Nanobody replacements against D-aminoacyl-tRNA deacylase

The target is D-aminoacyl-tRNA deacylase from Euphyllophyta.

Target sequence: MRAVVQRVLSASVEVEGRIVSEIGAGILVLVGIHDSDVEADADYICRKVLNMRLFPNEQSGKAWDHSVMQRKFGVLLVSQFTLYGILKGNKPDFHAAMSPDQAKTFYALLVEKFRESYAADLVKGNAKTWF

Starting nanobody, numbered sequentially along the chain: QVQLQESGGGLVQAGGSLRLSCAASGRTDSIQTMGWFRQAPGKEREFVATILLSLGITYYTDSVKGRFTISRDNAKNTVYLQMNSLKPDDTAVYYCAARRGAVIGPLKIGRVDYWGQGTQVTVSS

A model of the two together, with the target as the first chain:
Amino acid sequence: MRAVVQRVLSASVEVEGRIVSEIGAGILVLVGIHDSDVEADADYICRKVLNMRLFPNEQSGKAWDHSVMQRKFGVLLVSQFTLYGILKGNKPDFHAAMSPDQAKTFYALLVEKFRESYAADLVKGNAKTWF
Amino acid sequence: QVQLQESGGGLVQAGGSLRLSCAASGRTDSIQTMGWFRQAPGKEREFVATILLSLGITYYTDSVKGRFTISRDNAKNTVYLQMNSLKPDDTAVYYCAARRGAVIGPLKIGRVDYWGQGTQVTVSS
Repeated sequence: MRAVVQRVLSASVEVEGRIVSEIGAGILVLVGIHDSDVEADADYICRKVLNMRLFPNEQSGKAWDHSVMQRKFGVLLVSQFTLYGILKGNKPDFHAAMSPDQAKTFYALLVEKFRESYAADLVKGNAKTWF
Repeated sequence: QVQLQESGGGLVQAGGSLRLSCAASGRTDSIQTMGWFRQAPGKEREFVATILLSLGITYYTDSVKGRFTISRDNAKNTVYLQMNSLKPDDTAVYYCAARRGAVIGPLKIGRVDYWGQGTQVTVSS
């Protein structure tokens, strides 16, 4: 499992001309799911992402001191299977990525782990935010 | 306090190519998404392409997929639209757009924070 994390002032996912998920200030988390990933990998990524020191401590002035949880900011999860992609000529190859049907189920597990570990109303991600 | 400056528009024959540029200046540190819209005479302004600046993730309207490529040079605060295999139907004023938030997918016109003045692209048959 791979995750790319970005601080945002806001983030949204738009599908078929509408917003399907949205947060204000917080983090955008793009997740690639490997075909060998198990629940323990989801637990590890969830813990590491939620505790990552990405935000300034306004009292001390330390730039990279607070986690998304300490700032009570939003988390927007997006599944991105291309994080395990390679190219064969002009054709992408995603043989290490989990199959779409299995990945959809595993992504739902991951979203629920984030919600249980942090706050359900601050974690966004649904079946339409996987790509 | 963000200004967007487009360049690279002009007249081109069908099947030809153009490269549009949009340079952002001012308080650009909050800009996370940039893109292109276009407006043909008598038509509504429509989404063309978007790029998430930090990660380089792109989206295109269906009519330009495979022909247009959006890219960025973050050091120059500039995005580009490479337009290949141009058709008369691509004739429009092209507008650079910027948003302070991250967008995965097409950028909605009502969620654009800053607009450029537009550059004319004319494709003759």

The structures and all effects on binding come from computer predictions, not from measurements.

The first candidate is R111F, in the nanobody's CDR3. R111 lies against target I19 and forms a salt bridge with target E22. The result is a far poorer predicted binder, so the starting design remains the parent. The complex cannot be modelled with confidence, but losing the positive charge beside E22 is a plausible cause.

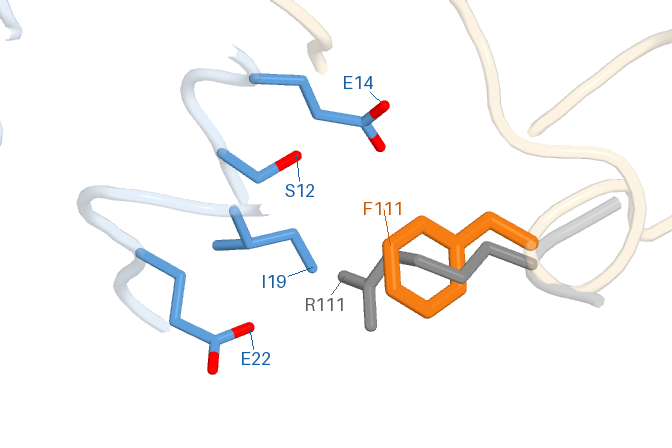
R111F near target S12, E14, I19 and E22, with the old side chain gray, the new one orange and target residues blue. These views use one predicted model apiece and draw its polar contacts as dashes; only those that persist from model to model count as bonds in the text.

P106K replaces a CDR3 proline that rests against target E14. This is a better predicted binder and becomes the parent. Lysine keeps that contact and adds a hydrogen bond from its backbone to E14, while binder K108 now reaches target I19. Proline has no backbone NH to donate, so freeing that group probably helps.

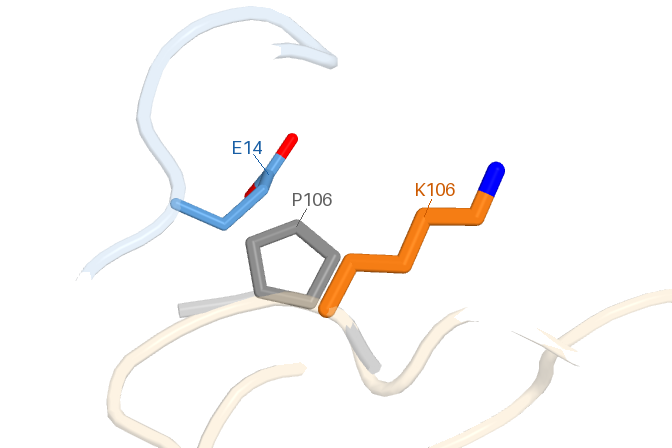
P106K beside target E14.

In CDR2, L55 touches the hydrophobic target residues V4 and L30, and the next candidate is L55I. It too is a better predicted binder, and is carried forward. I55 holds on to L30 but not V4, and binder I57 picks up target Q80. Branching closer to the backbone may seat the loop more favorably, though the contacts alone do not explain the gain.

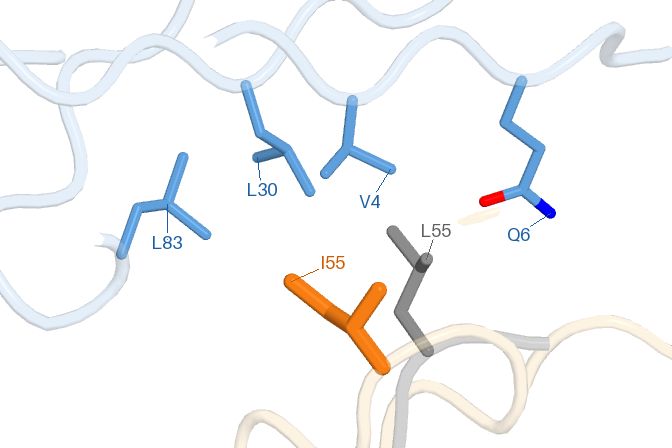
L55I with target V4, Q6, L30 and L83.

K108I changes a CDR3 lysine that hydrogen bonds to the backbone of target G17 and leans on target I19. The candidate is a poorer predicted binder and is set aside. I108 touches target E14, G17 and R18 and makes a backbone hydrogen bond to E14, but both original interactions are gone. Binder R99, V103 and K106 also form new interactions with E14, while binder Q32, I57 and R99 let go of target V8, L30 and S10, respectively. Gathering around E14 apparently does not repay the losses elsewhere.

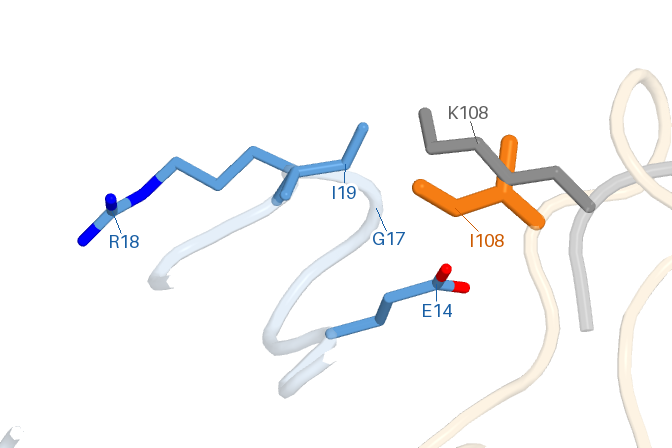
K108I with target E14, G17, R18 and I19.

G105A adds a methyl group to a CDR3 glycine that only grazes target E14. That makes a much poorer predicted binder, and the glycine stays. No reliable arrangement of the complex emerges. The loop may need a backbone conformation that favors glycine, or there may be no room for a side chain.

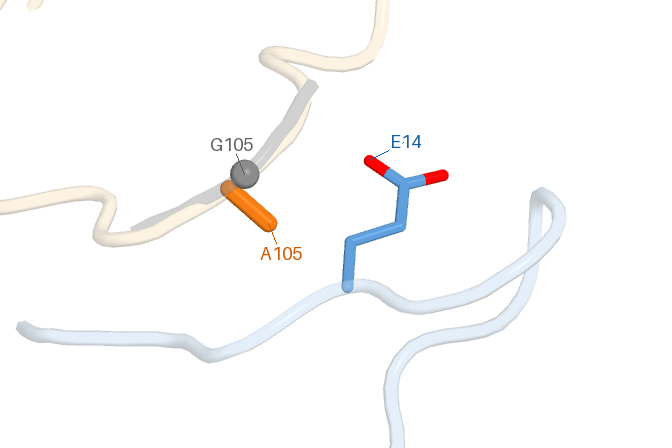
G105A beside target E14.

Over in CDR1, Q32Y replaces a glutamine that hydrogen bonds to the backbone of target R7 and contacts target V8. The parent is kept, as this is a far poorer predicted binder. Tyrosine preserves both interactions and adds contact with target Q6 and R7. In CDR3, however, I104 loses target L28 and K106 loses its hydrogen bond to target E14. The bulky ring may fit locally at the price of shifting the rest of the nanobody.

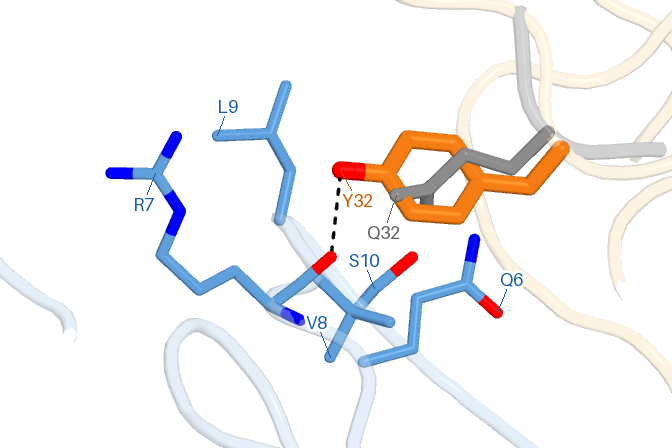
Q32Y with target Q6, R7, V8, L9 and S10.

I55R puts arginine where the CDR2 isoleucine meets target L30. It is a much poorer predicted binder and is dropped. The binding mode becomes uncertain, but a long, charged side chain presumably suits this hydrophobic spot less well than leucine or isoleucine.

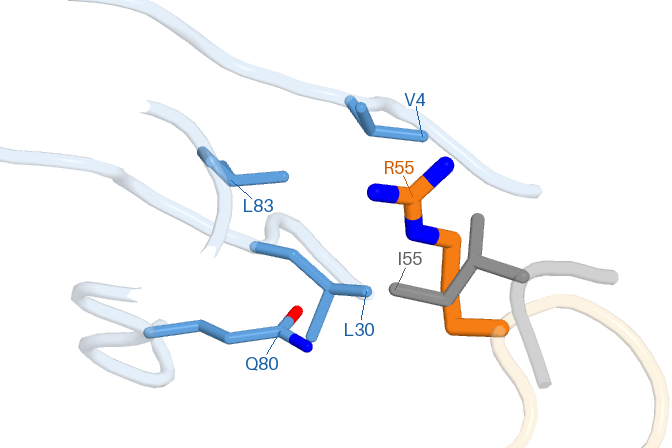
I55R with target V4, L30, Q80 and L83.

K106R exchanges one basic residue for another at a CDR3 position that touches target E14 and hydrogen bonds to it through the backbone. As a predicted binder it is about equal to the parent, so lysine stays. Arginine retains both interactions and adds a salt bridge to E14. Such a bridge may be worth little if water solvates the two charges nearly as well apart.

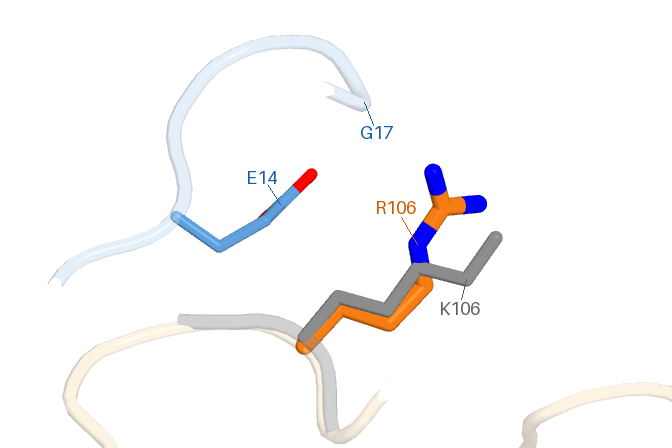
K106R with target E14 and G17.

The next replacement is A102I. This CDR3 alanine makes backbone-to-backbone hydrogen bonds with target S10 and S12 and sits against target A11. Isoleucine gives a far poorer predicted binder and is not kept. There is no trustworthy structure to inspect, but the larger, branched side chain would likely keep the two backbones from pairing closely.

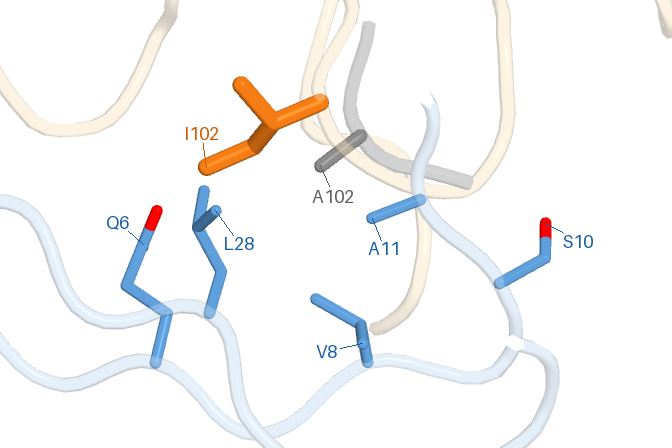
A102I with target Q6, V8, S10, A11 and L28.

K106H returns to the lysine that lies along target E14 and makes a backbone hydrogen bond to it. This candidate is a poorer predicted binder, leaving the parent unchanged. Histidine hydrogen bonds with the E14 backbone but no longer rests against the residue. Binder V103, K108 and R111 gain interactions with E14, while binder I57, R99 and K108 lose target L30, S10 and I19, respectively. Much the same shift accompanied K108I. A backbone NH thus seems insufficient at 106, and the long, flexible side chain of lysine or arginine probably matters too.

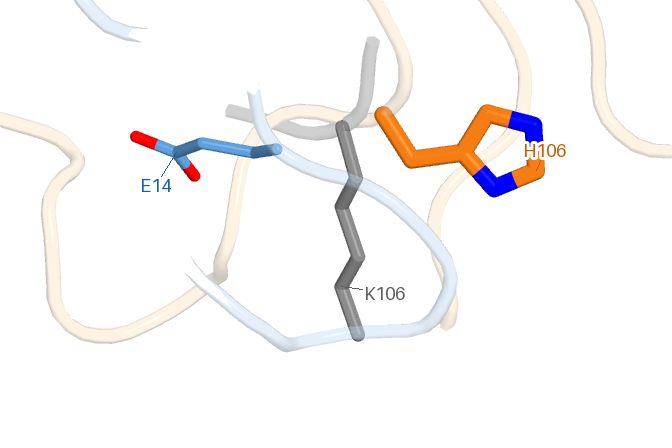
K106H beside target E14.

R111H tries histidine in place of the CDR3 arginine that contacts target I19 and pairs with target E22. The outcome is a much poorer predicted binder, and arginine is retained. H111 only brushes target E14 and I19. Being shorter and mostly neutral, it is probably unable to maintain the salt bridge.

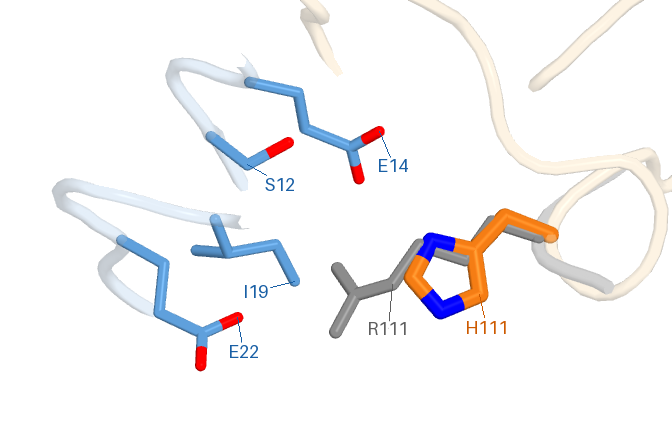
R111H with target S12, E14, I19 and E22.

R111G removes that same side chain, the partner of target I19 and E22, altogether. Again the candidate is a far poorer predicted binder and goes no further. Glycine makes no lasting contact with the target. Since it cannot be too bulky, the common problem with phenylalanine, histidine and glycine is likely the loss of arginine's reach and charge.

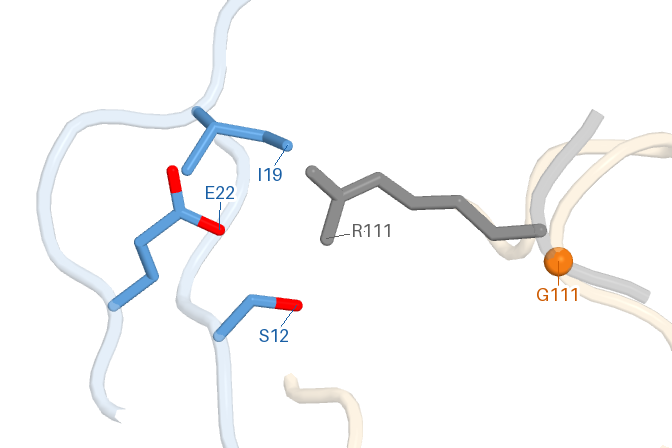
R111G with target S12, I19 and E22.

R99E reverses the charge of a CDR3 arginine that hydrogen bonds to target S10. This is a poorer predicted binder, so the parent stands. Glutamate finds no consistent partner on the target, and binder I104 loses target L28. Arginine's length and hydrogen bond donors may help hold the loop in place.

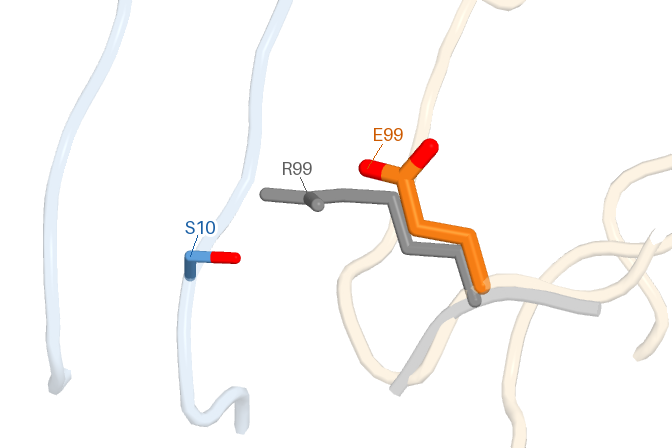
R99E near target S10.

S54E lengthens a CDR2 side chain that hydrogen bonds to target Q6. The candidate is a better predicted binder and takes over as parent. Glutamate keeps the hydrogen bond and also lies against Q6. Binder I55 now touches Q6 as well, although binder I57 gives up target Q80. The benefit probably comes from a closer fit around Q6, and no salt bridge appears at E54.

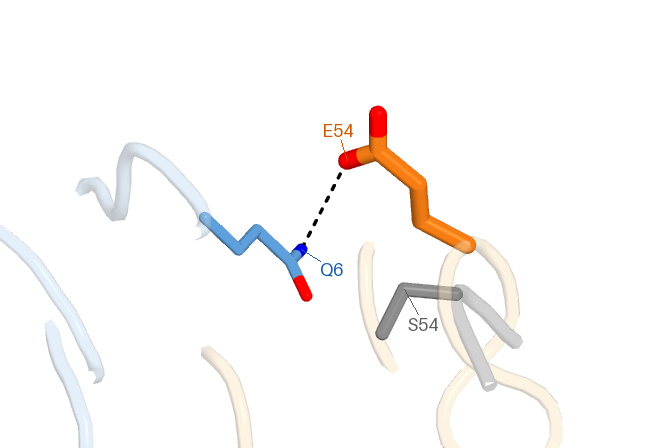
S54E beside target Q6.

I104L swaps isomers in CDR3. I104 pairs its backbone with target S12 and E14, and its side chain nestles among target V13, L28, V78 and F131. Leucine makes a poorer predicted binder and is not adopted. It keeps the backbone bonds and the contacts with V13, L28 and V78, but misses F131. Shape seems to matter in this hydrophobic site, and isoleucine's greater preference for an extended backbone may contribute.

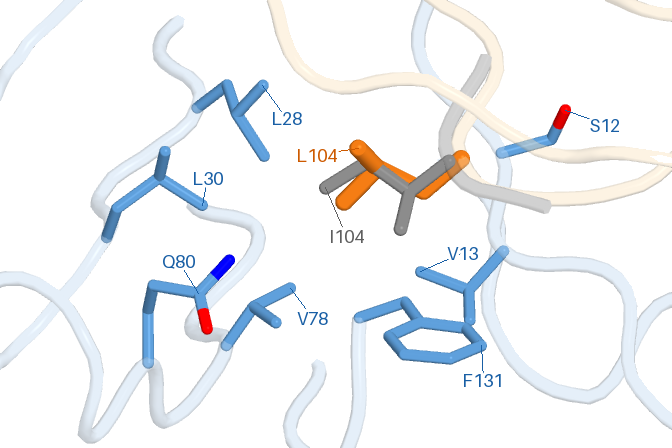
I104L with target S12, V13, L28, L30, V78, Q80 and F131.

R111H is now tried on the parent carrying E54, where the arginine's interaction is the salt bridge to target E22. It is a poorer predicted binder, by a smaller margin than before, and the parent is kept. Histidine has no persistent target contact, which again points to the salt bridge as the likely contribution of arginine.

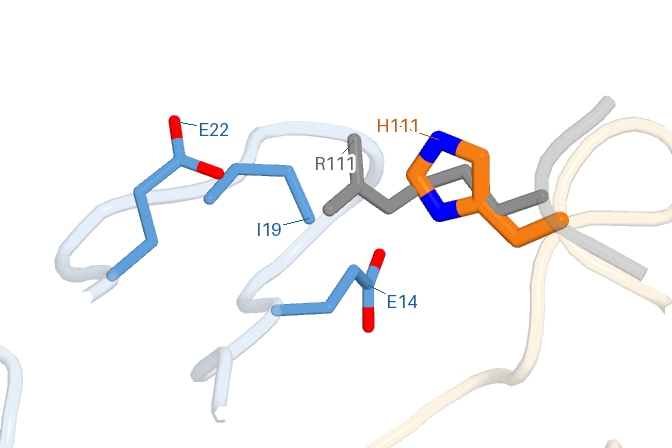
R111H in the E54 background, with target E14, I19 and E22.

The best design overall is S54E/L55I/P106K. It is a far better predicted binder than the starting nanobody, though its modelled interface carries only moderate confidence. In that structure I55 touches target V4 again, while K106 is no longer among the clear contacts, so its exact role is uncertain.

Final sequence: QVQLQESGGGLVQAGGSLRLSCAASGRTDSIQTMGWFRQAPGKEREFVATILLEIGITYYTDSVKGRFTISRDNAKNTVYLQMNSLKPDDTAVYYCAARRGAVIGKLKIGRVDYWGQGTQVTVSS

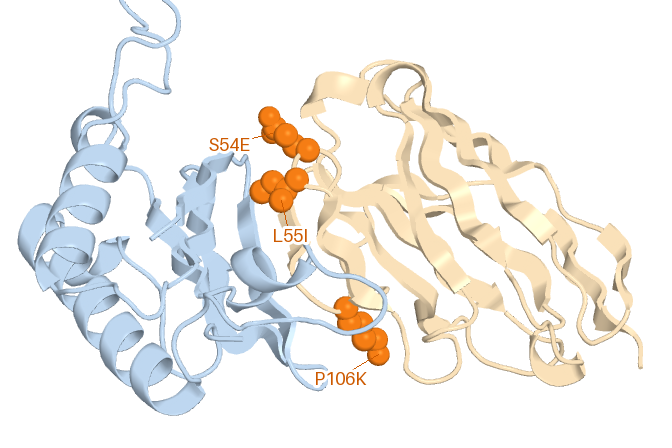
The whole final complex, with the target pale blue, the nanobody pale orange and the side chains that differ from the start as orange spheres.

The predictions favor a CDR3 that pairs its backbone with the target strand at S10, S12 and E14. On the binder, that goes with a small alanine at 102, glycine at 105, and isoleucine at 104 to fill the site formed by target V13, L28, V78 and F131. Long, basic side chains are preferred around this core: R99 for target S10, K108 for target G17 and I19, R111 for target E22, and lysine or arginine at 106. In the other loops, the predictions favor glutamine at 32 for target R7 and V8, glutamate at 54 for target Q6, and isoleucine at 55, which joins binder I57 against target L30.

The same predictions argue against extra bulk at binder positions 32, 102 and 105, arginine at 55, leucine at 104, proline or histidine at 106, and giving up the basic residues at 99, 108 or 111. They also disfavor gaining contacts around target E14 at the expense of those spread across the rest of the interface.